# Reshaping a minibinder against intraflagellar transport protein 22

The target was intraflagellar transport protein 22 homolog.

Target sequence: MLKAKVLLVGPREAGKSVLANFVSESIEGIGSYVPTQGVRILEYEKPNLNGNSKGAACRLELWDCSGDQKFETCWPALMKDSHGVIIIFNPDMPSHLKEIEMWYSCFVQQQPLLDSQCLLVAHHKPGSTEDTENLSLAHPLNKLKLVHSNLEEDPEDVRMEFMKYFRSIINIINENREKEEMSIIS

Starting binder: SNLTKEEYIKLWRKEYEEAKKEGKKFIIVMYNLSGEKFIGPLSKFDIIIELVKKLDVKELTLIIR

All structures and binding effects here were computed, and only experiments could confirm them.

## Round 1: G35Q, P41M and K54N

With G35Q, P41M and K54N, the binder ranked far lower than the start. Its Pro41 had rested against the target's Ile41 and Glu43, while its Lys54 lay along target residues Thr73, Cys74 and Ala77. Shorter asparagine may have covered that helix poorly, but the variant could not be placed reliably, and no single replacement could be blamed.

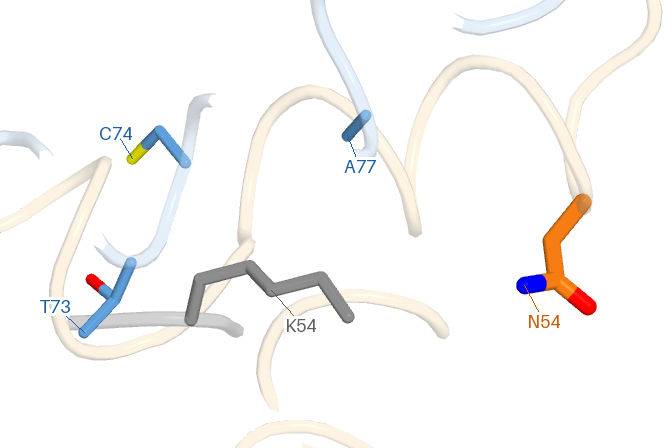
K54N overlaid on the earlier pose, with the old side chain gray, the new one orange, and target Thr73, Cys74 and Ala77 blue. Here and below, any dashes link polar atoms that lie close in one sampled model; only those that persist from model to model count as bonds in the text.

## Round 2: F38L and I39T

F38L and I39T were predicted to diminish binding sharply. Both sat in the binder's second strand, where Phe38 had touched target Val39, and Ile39 had formed backbone hydrogen bonds with target Val39 and Ile41. Smaller side chains perhaps supported this strand pairing less well, though no dependable model emerged to show it.

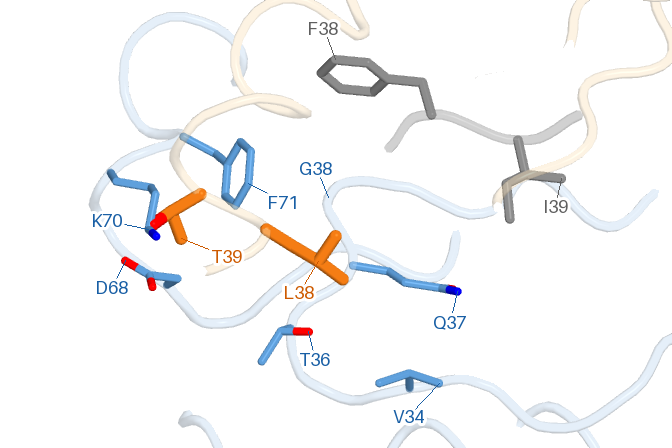
F38L and I39T overlaid on the earlier pose, near target Gln37, Gly38 and Phe71.

## Round 3: L51Y

L51Y alone brought a large predicted loss and left the binding geometry uncertain. Leu51, in the binder's second helix, had nestled against target Cys74 and Leu78. That nonpolar patch probably struggled to accommodate a rigid ring tipped with a hydroxyl.

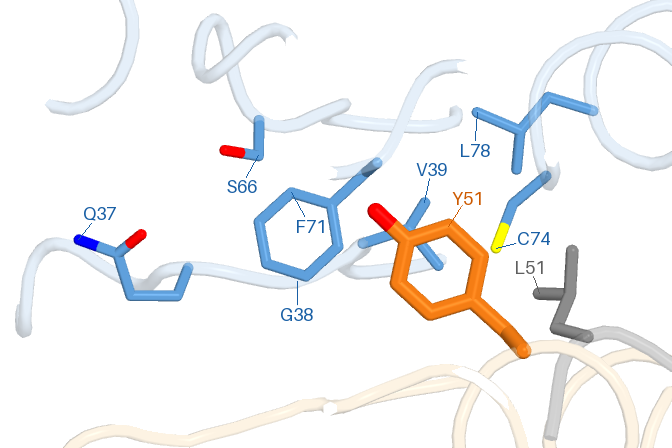
L51Y near target Val39, Phe71, Cys74 and Leu78.

## Round 4: K37E and L60F

The K37E and L60F variant ranked higher and became the current lead. Binder Glu37 kept the backbone hydrogen bonds to target Gly38 and Val39, and traded contact with target Gln37 for a salt bridge to Lys70 and contact with Phe71. Binder Phe60, like the leucine before it, made no lasting target contact. Charge reversal offered the more visible explanation, but neither replacement was tested alone.

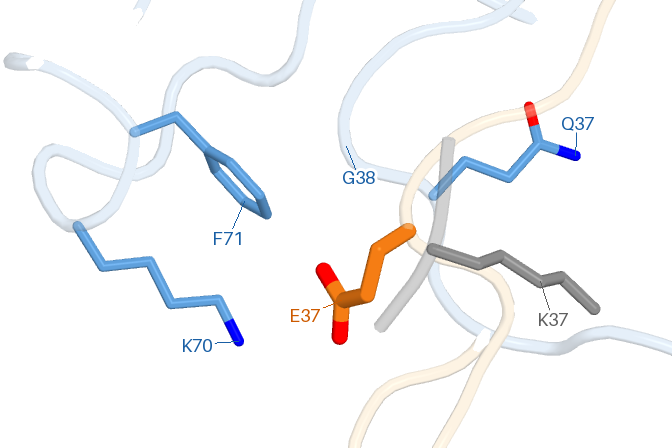
K37E beside target Gln37, Gly38, Lys70 and Phe71.

## Round 5: S34Y, E37S and L51T

Combining S34Y, E37S and L51T made a much poorer predicted binder, with no trustworthy pose. Serine at binder position 37 removed the charge that had paired with target Lys70, while threonine introduced a hydroxyl where Leu51 had met target Val39, Cys74 and Leu78. Either could have hurt, as could the bulky new loop residue at 34.

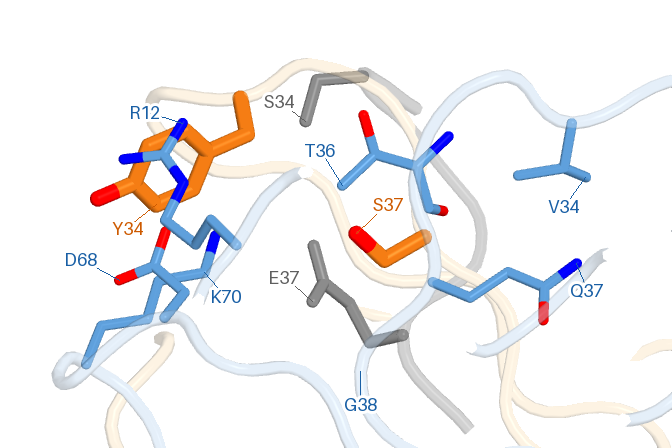
E37S and S34Y overlaid on the earlier pose, near target Gln37, Asp68 and Lys70.

## Round 6: L55F

L55F was predicted to destabilize the complex severely. Binder Leu55 had reached from a loop to target Phe71 and Cys74. Phenylalanine is also hydrophobic, so size or shape was the likely problem, although the variant's placement was too uncertain to tell.

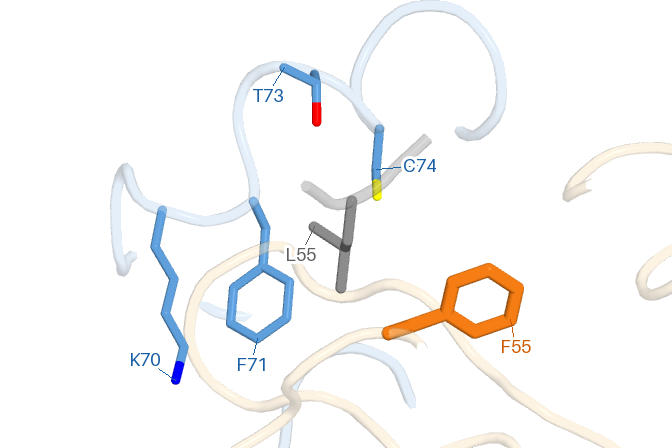
L55F overlaid on the earlier pose, near target Phe71 and Cys74.

## Round 7: I39E and L51F

Together, I39E and L51F ranked lower than the current lead. Binder Glu39 preserved the strand pairing but lost isoleucine's contact with target Ile30. Binder Phe51 retained leucine's partners and also reached target Trp63 and Ala77, so touching more of the target did not guarantee a better result.

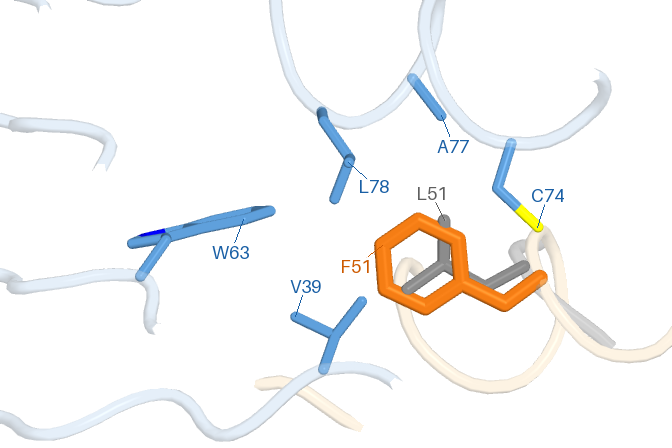
L51F among target Val39, Trp63, Cys74, Ala77 and Leu78.

## Round 8: E36L and K54Y

A large predicted loss followed E36L and K54Y. In the current lead, Glu36 only grazed target Gln37 and Gly38, whereas Lys54 lay against target Thr73, Cys74 and Ala77. A stiff ring may have suited that surface less than flexible lysine, but the paired replacements gave no reliable structure to check.

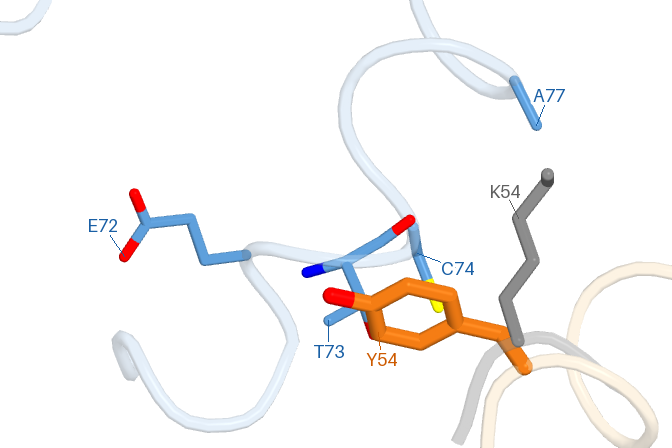
K54Y overlaid on the earlier pose, near target Thr73, Cys74 and Ala77.

## Round 9: I28M, E37Y and K44H

I28M, E37Y and K44H were predicted to diminish binding. Binder Tyr37 reached target Val34 but gave up the salt bridge to Lys70, which binder Glu36 took over. At binder position 44, a salt bridge with target Glu61 became a hydrogen bond, while position 28 still had no steady partner. Weaker charge pairing was a plausible cause.

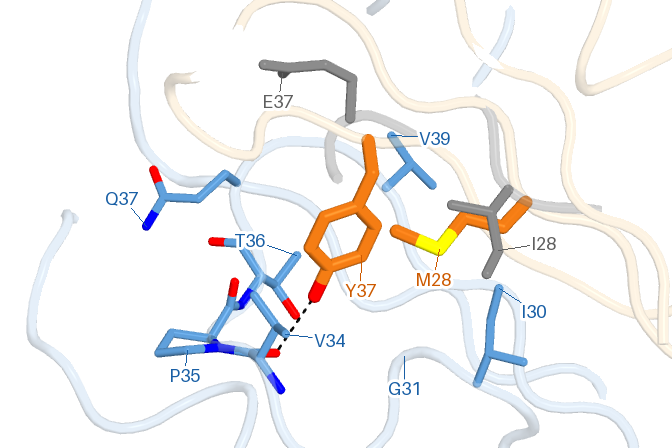
E37Y and I28M with target Val34, Gln37 and Val39.

## Round 10: I47S

I47S was predicted to boost binding and joined the current lead. Both isoleucine and serine touched target Trp63 from the binder's second helix. Elsewhere, binder Glu36 gained a salt bridge with target Lys70 and contact with Phe71, while binder Glu37 let go of target Gly38 and Phe71. The smaller side chain may have let the binder settle differently against the bulky tryptophan.

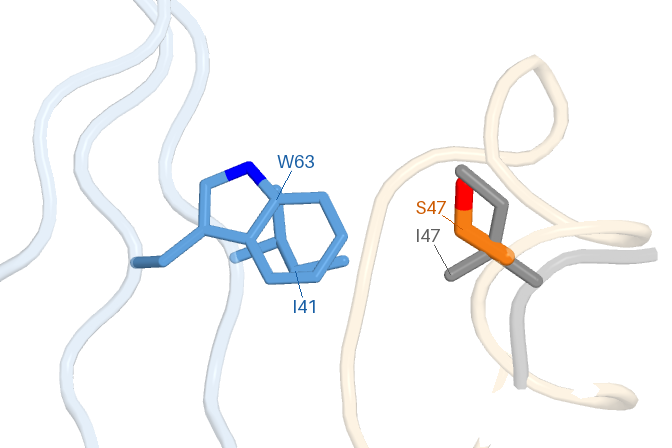
I47S beside target Ile41 and Trp63.

## Round 11: I39E

On its own, I39E gave a poorer predicted binder. Glutamate kept isoleucine's backbone hydrogen bonds to target Val39 and Ile41 and its contact with Arg40, forming no salt bridge there. The contacts did not explain the loss.

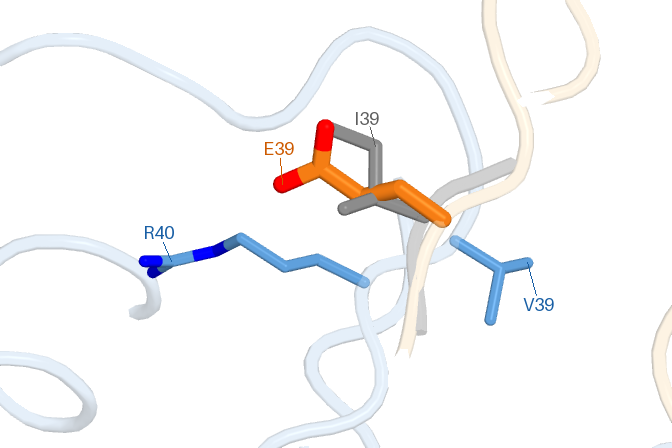
I39E beside target Val39 and Arg40.

## Round 12: E37K, I39E and L51V

E37K, I39E and L51V produced a predicted gain, and all three were carried forward. Where binder Leu51 had touched target Val39 and Leu78, valine met Trp63, Cys74, Ala77 and Leu78. Binder Lys37 and Glu39 stayed paired with the target strand, and binder Tyr31 and Ser34 gained contacts with target Lys70. Since I39E alone had ranked lower, its companions apparently offset or altered its effect.

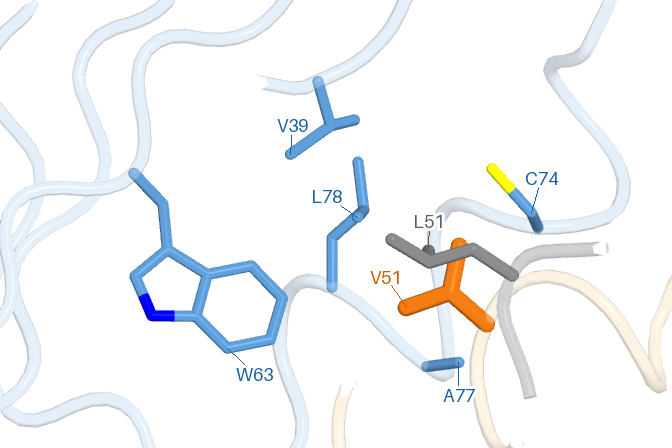
L51V among target Val39, Trp63, Cys74, Ala77 and Leu78.

## Round 13: E36D and K54L

E36D and K54L left predicted binding essentially unchanged and were not kept. Binder Asp36 maintained the salt bridge to target Lys70, and Leu54 covered target Cys74 and Ala77 as lysine had. This suggested that lysine's hydrocarbon stretch mattered more there than its charge.

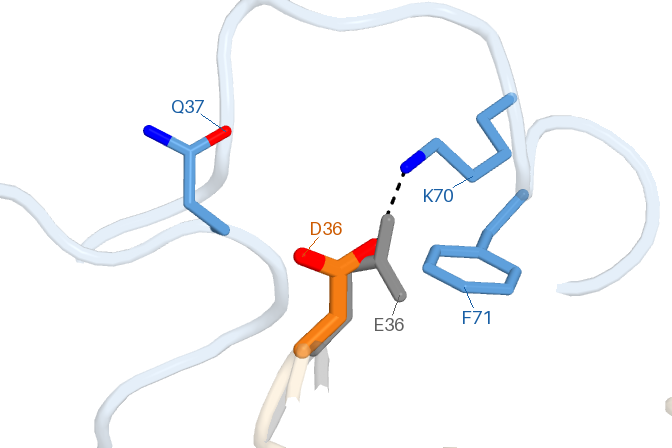
E36D beside target Gln37, Lys70 and Phe71.

## Round 14: G35Q and E36N

With G35Q and E36N, the design ranked far lower and had no convincing bound arrangement. Neutral asparagine could not reproduce binder Glu36's salt bridge to target Lys70. Glutamine also added bulk where Gly35 had just brushed target Gln37, so either replacement might have been responsible.

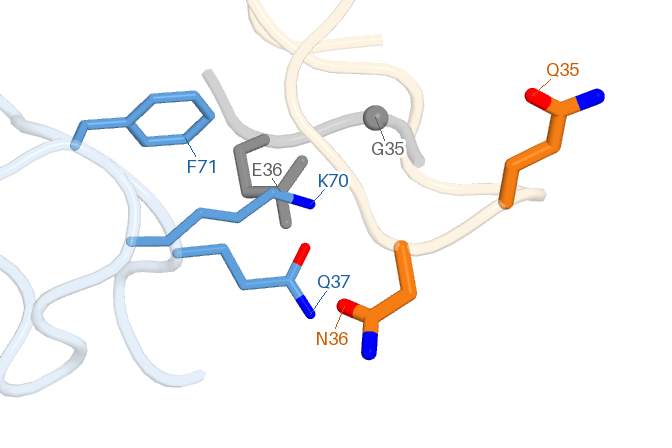
E36N and G35Q overlaid on the earlier pose, near target Gln37, Lys70 and Phe71.

## Round 15: G35S and E39W

G35S and E39W were predicted to destabilize the complex greatly. Binder Ser35 gained a hydrogen bond to target Gln37, and Trp39 added contact with target Glu28, but binder Tyr31 and Ser34 lost hold of target Lys70. Every variant replacing Gly35 fared badly, hinting that glycine's small size or backbone freedom mattered, though it was never changed alone.

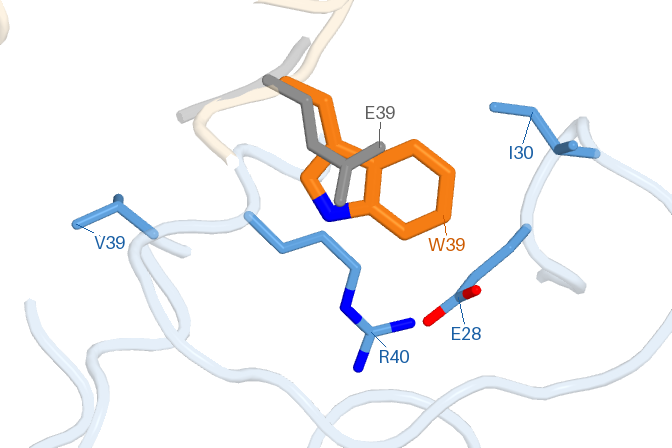
E39W near target Glu28, Ile30, Val39 and Arg40.

## Round 16: S47A, V51L and K54R

S47A, V51L and K54R ranked about level with the current lead, which stayed in place. Binder Ala47 still touched target Trp63, Leu51 met target Val39, Cys74 and Leu78, and Arg54 hydrogen-bonded to target Thr73. These conservative replacements seemed to preserve the character of the helix face.

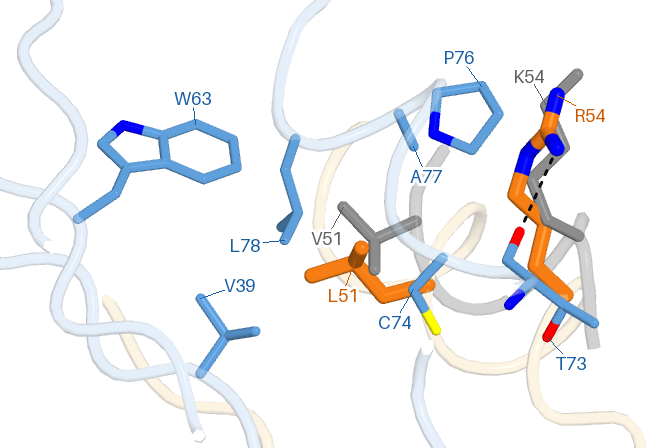
V51L and K54R near target Val39, Thr73, Cys74 and Leu78.

## Round 17: K37L, K44I and K54F

K37L, K44I and K54F caused a steep predicted loss, leaving no credible pose. Isoleucine could not replace binder Lys44's salt bridge to target Glu61, and phenylalanine put a ring where Lys54 had met target Cys74 and Ala77. Those possible costs could not be separated from that of losing binder Lys37.

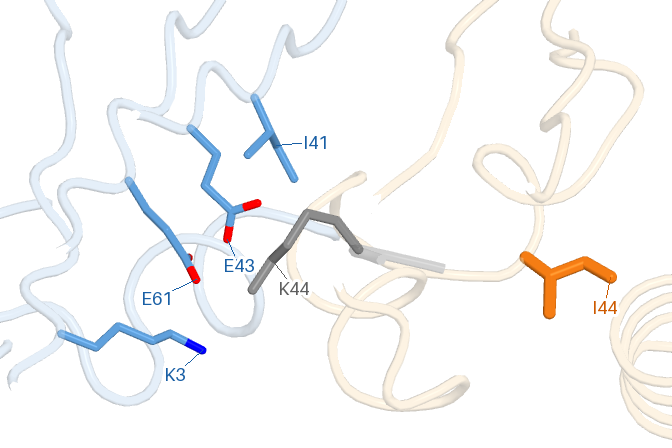
K44I overlaid on the earlier pose, near target Lys3, Ile41, Glu43 and Glu61.

## Round 18: K37V

K37V ranked lower. Valine kept the backbone hydrogen bond to target Val39 and added others to Thr36 and Gly38. However, binder Tyr31 lost target Lys70 and Phe71, and binder Phe60 also lost Phe71. Reduced packing around that target loop may have outweighed the extended pairing.

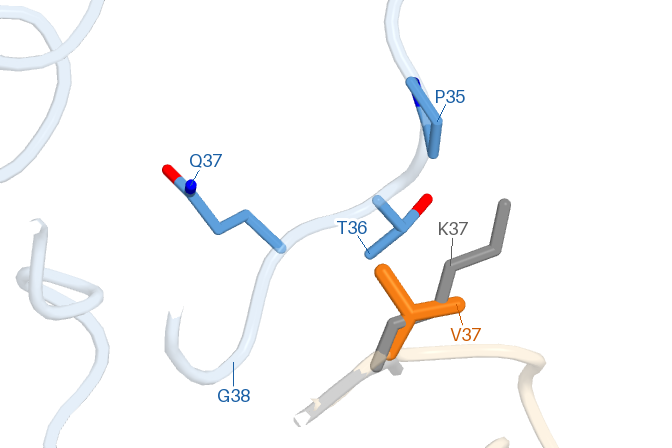
K37V beside target Pro35, Thr36, Gln37 and Gly38.

## The resulting design

The best design came from round 12 and ranked far higher than the start, differing from it by I39E, I47S, L51V and L60F. Its interface was predicted with confidence.

Final binder: SNLTKEEYIKLWRKEYEEAKKEGKKFIIVMYNLSGEKFEGPLSKFDSIIEVVKKLDVKEFTLIIR

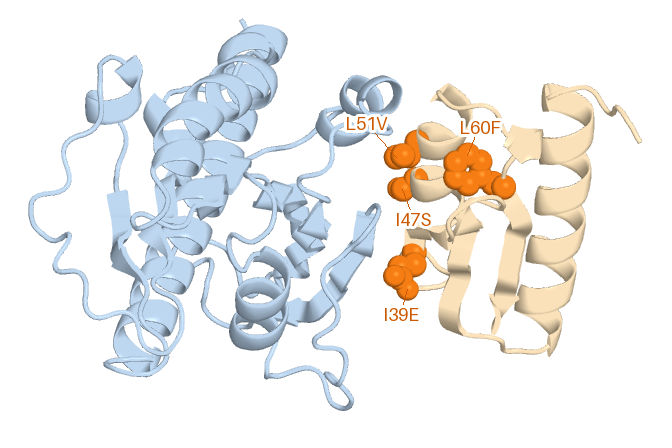
The final complex, with the target pale blue, the binder pale orange and side chains that differ from the start as orange spheres.

## What this target wants

The predictions favored a binder strand whose positions 37 and 39 paired through the backbone with the target strand carrying Val39 and Ile41. Side-chain preferences there depended on context: lysine or glutamate at 37, and isoleucine or glutamate at 39, all appeared in leads. Binder Tyr31, Phe38, Leu55 and Phe60 gathered around target Phe71. An acidic residue at binder position 36 or 37 complemented target Lys70, while binder Lys44 paired with target Glu61.

Along the binder's helix, the models favored small serine or alanine at 47 against target Trp63, and valine or leucine at 51 against target Cys74 and Leu78. Position 54 tolerated lysine, arginine or leucine.

The clearest things to avoid, by these predictions, were tyrosine at binder position 51, phenylalanine at 55 and, less severely, valine at 37. Replacing binder Gly35 or Lys44, or placing an aromatic ring at 54, also looked unfavorable, though that evidence came only from combined replacements.